# Designing an antibody against a Desulfuribacillus CBS domain protein

The target is a CBS domain-containing protein from Desulfuribacillus, possibly just one domain of it. The site is a patch of loops and neighboring helices, and the binder is an antibody Fv.

Target sequence: MLLVSEFRNTPAVTVEPSTSLKECLDIMERERFRHLLVIEAGKLVGIVVRKDIEGALRQPSRYPETPVEWVMSKNLVTVNNDTSLLDALKLMKKYKYSGLPVMDGDQVAGMFTETDVVKAFIAIIERENIS

Starting antibody: VH: EVQLQQSGPELVKPGASVKVSCKASGYTFTYYTIYWVKQSHGKSLEWIGYILASSDIISYNQKFKGKATLTVDKSSSTAFMHLNSLTSEDSAVYYCARMEDKVFLSFAYWGQGTSVTVSS VL: DIVLTQSPASLAVSLGQRATISCKASQSLKFRKKNYLNWYQQKPGQPPKLLIYAGSNRASAIPARFSGSGSGTDFTLNIHPVQEEDAATYYCQQVMQLPLTFGGGTKLEIK

Structure prediction before any mutation:
């Protein structure tokens, strides 16, 4: 049984909708995370990656203090701990996402990222003695 | 406490250049953006541009491209605005400002202003 | 560019009465329940001072006689009761997008 819960190892790093793009980049650089989850009133309302923020700052209308809620993706594709590894991988492929929020009901439990996928694949190859 | 201390008034002739300084204290200069604002006598405020002190990220209001050049000196925590080819239209008070971003986007911190007078 | 139109350009108000200043934006300044409009007070020889942020919130240490209202494109600054020290020019500002823009200003005089 290959579940997201077995292989996810990336904590959810969260910000409020009012958090500036500048601060988001600082958090991502300091913590070495590529994904931020935007939480409003305890609920996931968005996700942003570094490339989205960098792209936004190249636009003439944006500036470093721009709130993240302006540029975040609201098209949320999520999984939970009981989601199969295969289904999570298919979602990442279909939507071309580098990571998925992992939910426990309405609460964010963590992230499942490309880094977790690599670790999961290594672990699976080693368990199965594939050569 | 956050303070922005600007250089003194300038009286210059048409065609000259001027460099206005804005020395920051009371916070980590490289973590914040410095904004520049023009106010002609008896007129409203115009945003000139900003510079993020930690990087090469600079943005200009299109109206001031070619007129203003923004730089920083990180070692002295000082931002500079260079105005070239001055005309009477450039006579104004120039402010540096920093946003308050933890509560809401606003110019909460202002320098005292630098008067630039262009006269023959 | 977002244009902010203030009215009136000037007004004279008797001590203790109400001053009402309008700011109209060329496009909505509302995003996700927040209004990206600020108000500043400026006295001669001084930089602007933040009064109201996000349409209606008083900045630190600003007296309760200053209030902001409105949403979207129409915003109002009210000063009641007007005091001697309120003689100043008042500016609205949008922080929705670059270029950041200010209203033309409203000069308040005390009769």
């Amino acid at each position: 049984m290959l579940l997201v819960s077995e292989f996810r190892n990336t904590p959810a790093v969260t910000v409020e909708p009012s958090t500036s793009l500048k601060e988001c980049l600082d958090i991502m650089e300091r913590e070495r995370f590529r994904h931020l989850l935007v939480i409003e009133a305890g609920k996931l309302v968005g996700i942003v990656v570094r490339k989205d923020i960098e792209g936004a700052l190249r636009q003439p209308s944006r500036y470093p203090e721009t709130p993240v809620e302006w540029v975040m993706s609201k098209n949320l594709v999520t999984v939970n701990n009981d989601t199969s590894l295969l289904d999570a991988l298919k979602l990442m492929k279909k939507y071309k996402y580098s990571g998925l929020p992992v939910m426990d009901g309405d609460q964010v439990a963590g992230m499942f990222t490309e880094t977790d996928v690599v670790k999961a694949f290594i672990a699976i190859i080693e368990r199965e003695n594939i050569s | 406490e956050v303070q922005l201390q600007q250089s003194g008034p300038e009286l210059v002739k048409p065609g000259a250049s001027v460099k206005v300084s804005c020395k920051a204290s009371g916070y980590t200069f490289t973590y914040y953006t410095i904004y520049w604002v023009k106010q002609s006598h008896g007129k409203s405020l115009e945003w000139i541009g900003y510079i993020l002190a930690s990087s090469d990220i600079i943005s200009y209001n299109q109206k001031f491209k070619g007129k203003a050049t923004l730089t920083v000196d990180k070692s002295s925590s000082t931002a500079f605005m260079h105005l070239n080819s001055l005309t009477s239209e450039d006579s104004a008070v120039y402010y540096c400002a920093r946003m308050e971003d933890k509560v809401f986007l606003s110019f909460a911190y202002w320098g005292q202003g630098t008067s630039v007078t262009v006269s023959s | 560019d977002i244009v902010l139109t203030q009215s009136p350009a000037s007004l004279a108000v008797s001590l203790g009465q109400r001053a009402t200043i309008s700011c109209k934006a060329s496009q909505s300044l509302k995003f996700r329940k927040k209004n990206y409009l600020n108000w500043y007070q400026q006295k001669p020889g001084q930089p602007p001072k933040l009064l109201i942020y996000a349409g209606s919130n008083r900045a630190s240490a600003i007296p309760a006689r200053f209030s902001g209202s409105g949403s979207g494109t129409d915003f109002t600054l009210n000063i009641h009761p007007v005091q001697e020290e309120d003689a100043a020019t008042y500016y609205c500002q949008q922080v929705m997008q670059l270029p950041l823009t200010f209203g033309g200003g409203t000069k308040l005089e005390i009769k």

Binder residues are marked HC (heavy chain) or LC (light chain), and unmarked residues belong to the target. Numbering runs sequentially along each chain. The site centers on the loop from P60 to P67, with E69 and W70 in a helix just beyond it.

Each variant is compared with the baseline, the best design so far. All structures and binding effects are computed rather than measured, so they may be mistaken.

## LC F31->K

LC F31, in CDR-L1, rests against E69 and W70. With lysine there, the model finds binding about as likely as before.

The lysine still lies against W70 but sits near the like-charged R62, and LC Y36 loses its hydrogen bond to E69. A long aliphatic chain can apparently stand in for the ring. The baseline stays.

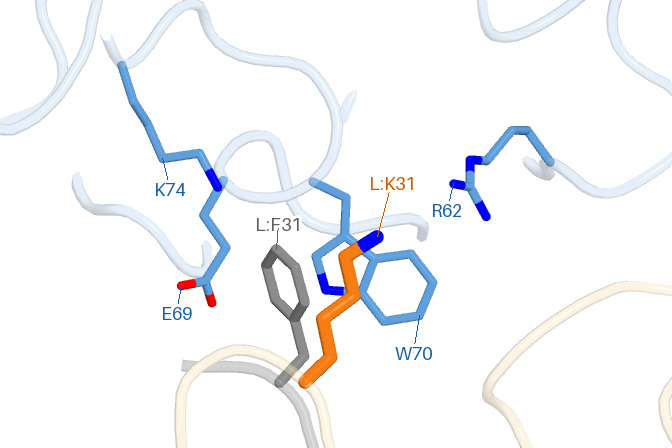
LC F31->K near R62, E69, W70 and K74, with the old side chain gray, the new one orange and the target blue. Only one of the repeated predictions is pictured each time, with dashes for its possible hydrogen bonds; only those that persist from model to model count as bonds in the text.

## LC Q97->E/L100->F

In CDR-L3, LC Q97 only grazes S61, while LC L100 leans on Y63. This variant is predicted to be more likely to bind, and becomes the baseline.

The glutamate remains peripheral, the phenylalanine keeps the Y63 contact, and LC Y36 loses its bond to E69. An aromatic partner may suit Y63, but neither mutation is tested alone, so the credit is shared.

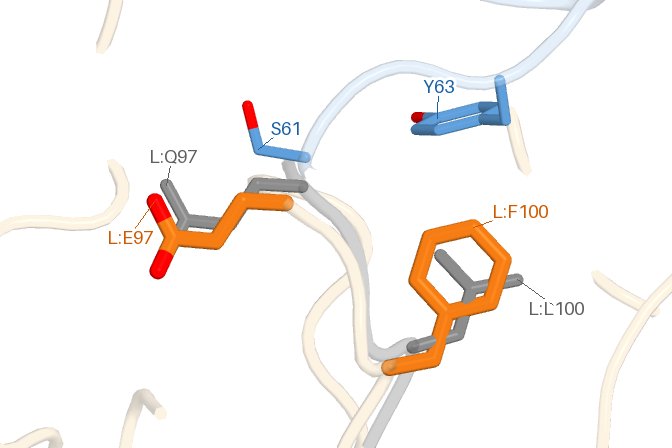
LC Q97->E/L100->F beside S61 and Y63.

## HC Y35->R/Y50->W

HC Y35 lies against E65 and hydrogen bonds to it, and HC Y50 covers Y63 and P64. By the model, the double mutant is far less likely to bind.

It has no reliable placement on the target. Two bulky replacements may crowd the central loop, though their effects cannot be separated.

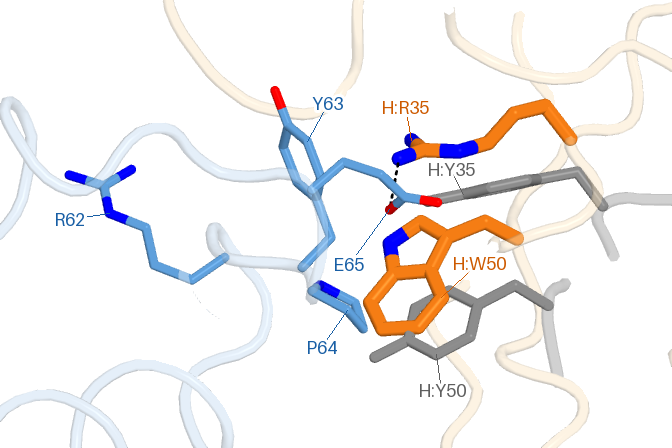
HC Y35->R/Y50->W with R62, Y63, P64 and E65.

## LC F31->A

Alanine replaces the ring that meets E69 and W70. Binding becomes less likely, according to the model.

The methyl group hardly reaches W70. Since lysine was tolerated, what seems to matter is enough length to cover the tryptophan.

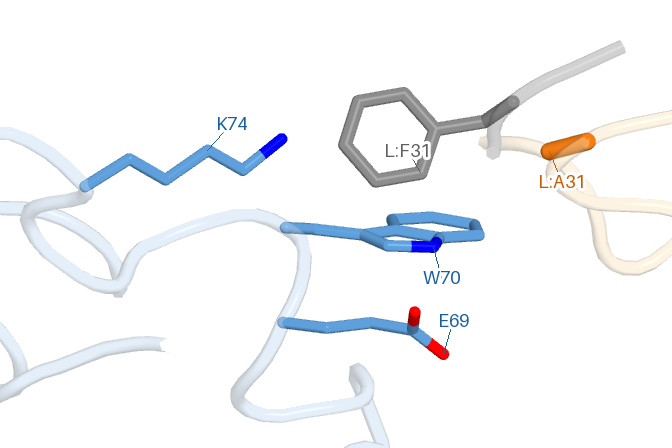
LC F31->A near E69, W70 and K74.

## HC T33->R

HC T33, in CDR-H1, hydrogen bonds to E65. The model rates the arginine variant much less likely to bind.

No dependable complex emerges. Arginine could pair with glutamate in principle, but it is probably too long for a spot where threonine already reaches.

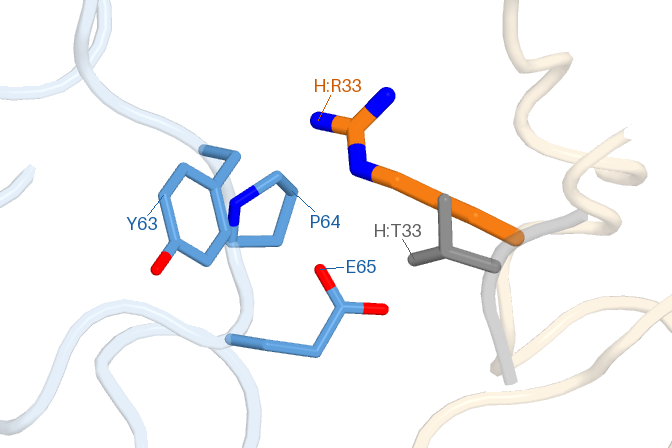
HC T33->R with Y63, P64 and E65.

## HC S55->Y

HC S55, in CDR-H2, has no lasting contact with the target. Tyrosine makes the design more likely to bind in the model, and the mutation is carried forward.

The ring settles against L25, and the tyrosine hydrogen bonds to D26, including its backbone. It appears to span a gap that serine could not, adding a helix to the interface.

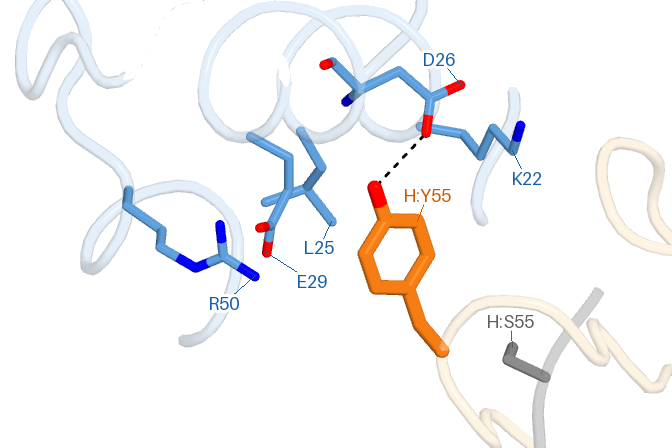
HC S55->Y facing K22, L25, D26, E29 and R50.

## HC Y35->I

This mutation removes the ring and hydroxyl that engage E65. The predicted result is a design less likely to bind.

Isoleucine makes no consistent target contact. HC I57 picks up P64 and HC D101 picks up K22 and E65, while HC L105 leaves P67. These shifts apparently do not make up for the tyrosine.

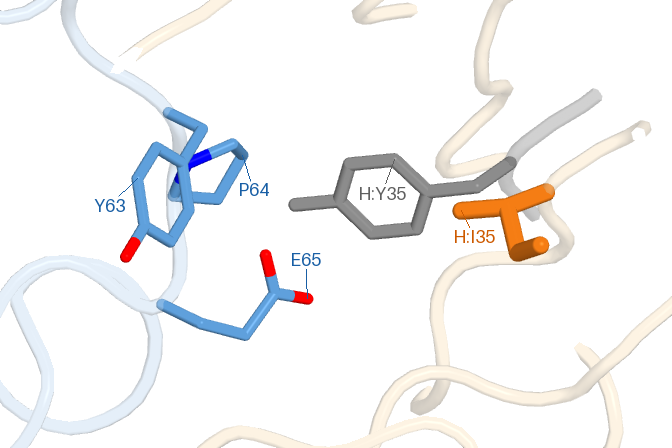
HC Y35->I with Y63, P64 and E65.

## HC Y35->E/LC Y36->V

HC Y35 holds E65, and LC Y36 both touches and hydrogen bonds to W70. With the two replaced, the modelled chance of binding falls steeply.

The antibody cannot be placed with confidence. Glutamate could repel E65, and valine offers W70 neither a ring nor a hydroxyl, so either might be responsible.

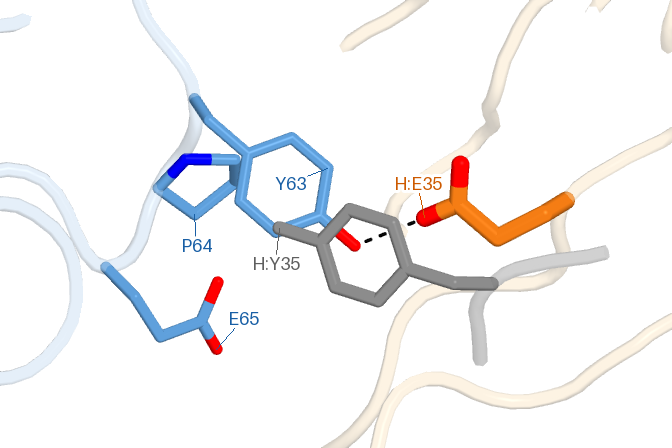
HC Y35->E, one of the pair, with Y63, P64 and E65.

## HC L52->I

HC L52 sits against K22 and P64. Its isomer leaves the antibody less likely to bind, by the model.

Isoleucine touches the same residues, so the contacts do not explain the loss. Branching closer to the backbone may fit less comfortably.

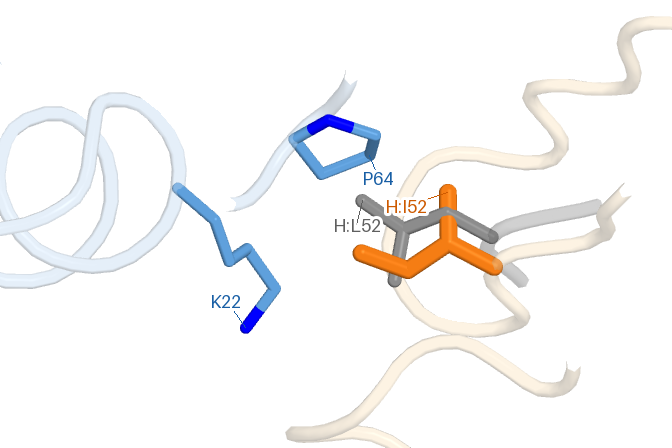
HC L52->I beside K22 and P64.

## HC Y35->R/LC F31->Y

Here the mutations fall on HC Y35, a partner of E65, and LC F31, which meets E69 and W70. The model judges binding far less likely.

The arginine does form a salt bridge with E65, and the new tyrosine keeps the phenylalanine's contacts. Some contacts appear elsewhere, but HC M99 loses Y63 and HC L105 loses P67. Disturbed packing around the arginine is a plausible cause, though the pair leaves this unproven.

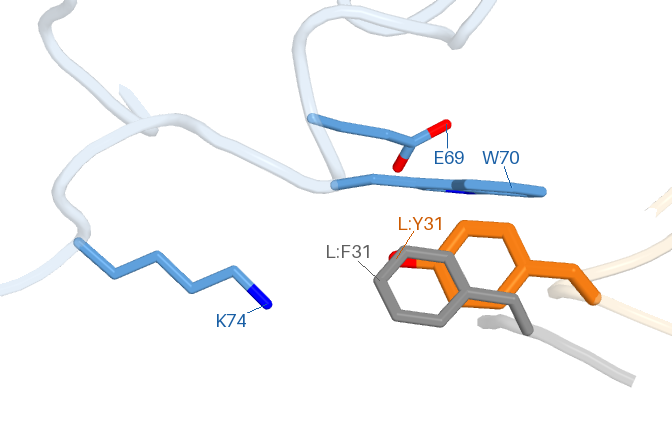
LC F31->Y, one of the pair, near E69, W70 and K74.

## HC Y50->E/LC R32->D

HC Y50 covers Y63 and P64, while LC R32 forms a salt bridge with E69 and lies near K74. This variant comes out much less likely to bind in the prediction.

Its position on the target is uncertain. Losing an aromatic contact and turning a negative charge toward E69 could both contribute.

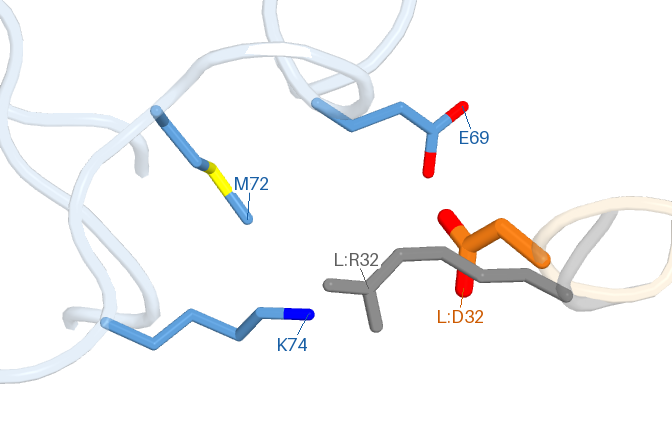
LC R32->D near E69, M72 and K74, with the variant overlaid on the earlier design's pose.

## LC K34->R

In the current baseline, LC K34 only brushes S18 and E69. With arginine, the model considers the antibody more likely to bind, making this the new baseline.

The arginine forms a salt bridge with E69. Meanwhile LC K33 pairs with E40, and HC F104 and LC Y36 close on P67. The broad guanidinium group may hold E69 more steadily and help its neighbors settle.

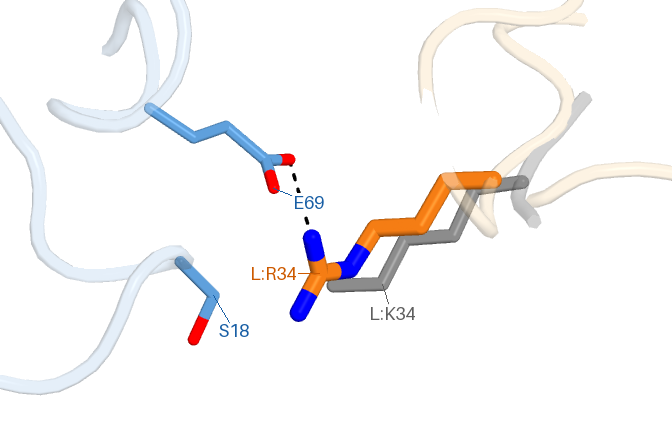
LC K34->R beside S18 and E69.

## HC Y35->D

Aspartate takes the place of the tyrosine bonded to E65. Binding is far less likely, the model says.

The aspartate engages Y63 instead, as does HC T33, which gives up E65. HC F104 and HC L105 both lose P67. A short, negative side chain seems a poor neighbor for E65, and the surrounding interface shifts with it.

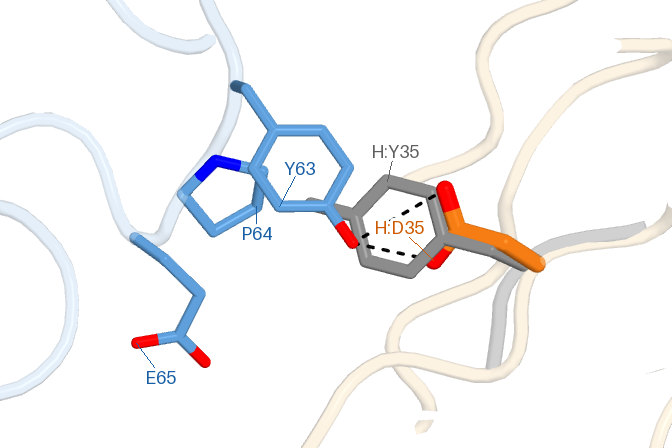
HC Y35->D with Y63, P64 and E65.

## HC M99->D

HC M99, in CDR-H3, nestles against Y63 and E65. The mutation sharply lowers the predicted likelihood of binding.

Aspartate loses that packing and puts a like charge beside E65. HC F104 and HC L105 come off P67, and HC Y55 off K22. Repulsion and lost hydrophobic contact probably act together.

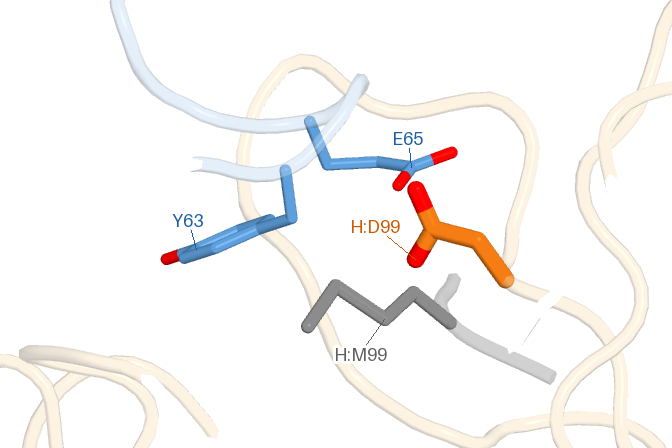
HC M99->D beside Y63 and E65.

## HC Y35->R/L105->Y

Both original residues contact E65, and HC L105 also touches Y63 and P67. By the model, changing them together makes binding much less likely.

No trustworthy arrangement results. Every variant with HC Y35->R has fared badly, but always with a second mutation, so HC L105->Y cannot be judged separately.

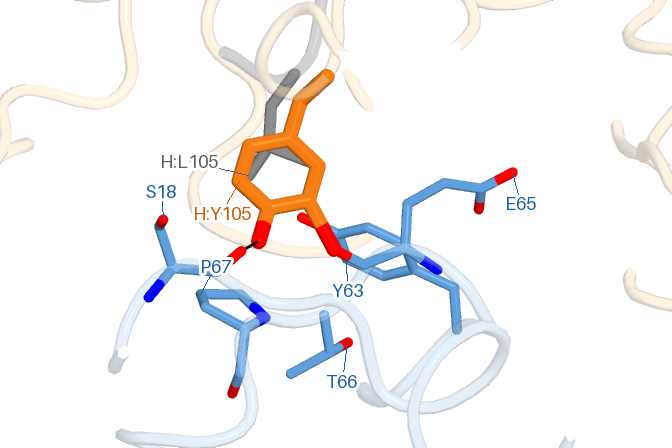
HC L105->Y, one of the pair, with S18, Y63, E65, T66 and P67.

## HC Y55->D

HC Y55 now rests on K22 and L25 and hydrogen bonds to D26. The aspartate variant is far less likely to bind, as modelled.

It gains a salt bridge with K22 but gives up L25 and D26. Elsewhere, HC F104 leaves P67, and backbone bonds from HC Y31 to K22 and LC M96 to R62 disappear. As with serine, a short side chain seems unable to do the tyrosine's job.

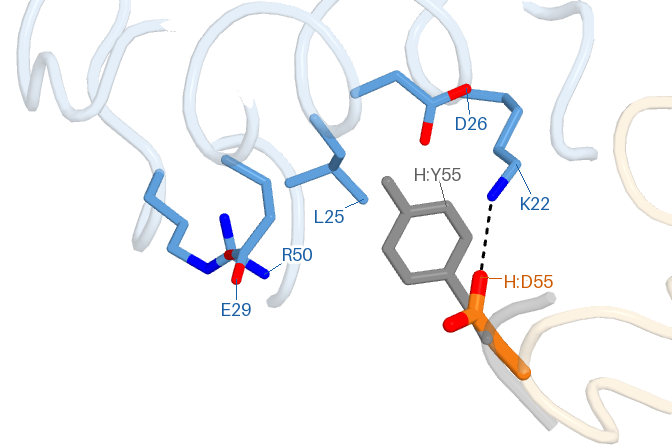
HC Y55->D facing K22, L25, D26, E29 and R50.

## HC S54->W

HC S54 makes only glancing contact with K22. Tryptophan leaves the predicted chance of binding essentially unchanged.

It hydrogen bonds to E29, while HC L52 loses contact with K22. The gain and loss may cancel, and the baseline stays.

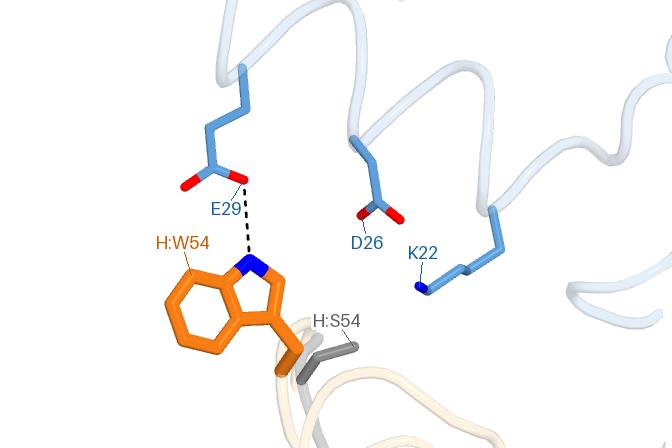
HC S54->W near K22, D26 and E29.

## What this target wants from a binder

The best design carries HC S55->Y and LC K34->R/Q97->E/L100->F. The model finds it far more likely to bind than the starting antibody, with moderate confidence in the interface.

Final antibody: VH: EVQLQQSGPELVKPGASVKVSCKASGYTFTYYTIYWVKQSHGKSLEWIGYILASYDIISYNQKFKGKATLTVDKSSSTAFMHLNSLTSEDSAVYYCARMEDKVFLSFAYWGQGTSVTVSS VL: DIVLTQSPASLAVSLGQRATISCKASQSLKFRKRNYLNWYQQKPGQPPKLLIYAGSNRASAIPARFSGSGSGTDFTLNIHPVQEEDAATYYCQQVMELPFTFGGGTKLEIK

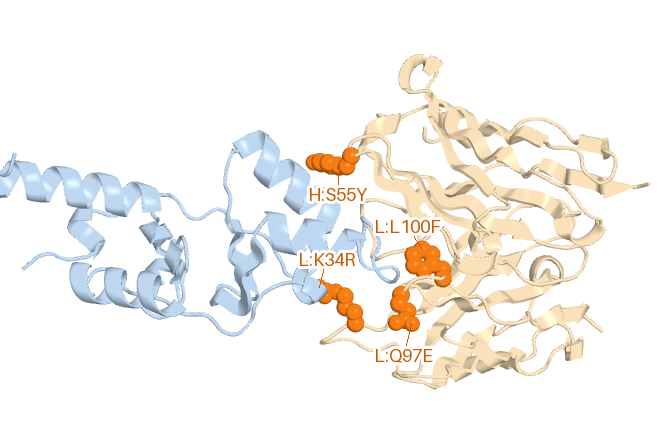
The final complex, with the target pale blue, the binder pale orange and the changed side chains as orange spheres.

The predictions favor a close, uncharged fit around Y63, P64 and E65. Small, polar HC T33 and aromatic HC Y35 hydrogen bond to E65, while HC Y50, HC L52, HC M99 and HC L105 supply hydrophobic surface. CDR-L3 holds S61 to Y63 through backbone hydrogen bonds, with LC F100 against Y63.

Around that core, they favor tyrosine at HC 55 to reach L25 and D26, and a long or aromatic side chain at LC 31 to join LC Y36 on W70. Positive charge fits in CDR-L1, where LC R32, LC K33 and LC R34 meet E40 and E69.

The model disfavors charges of either sign crowded against E65, and short side chains at LC 31 or HC 55. A new salt bridge is no reason by itself to keep a mutation, especially if it costs a well-seated aromatic ring.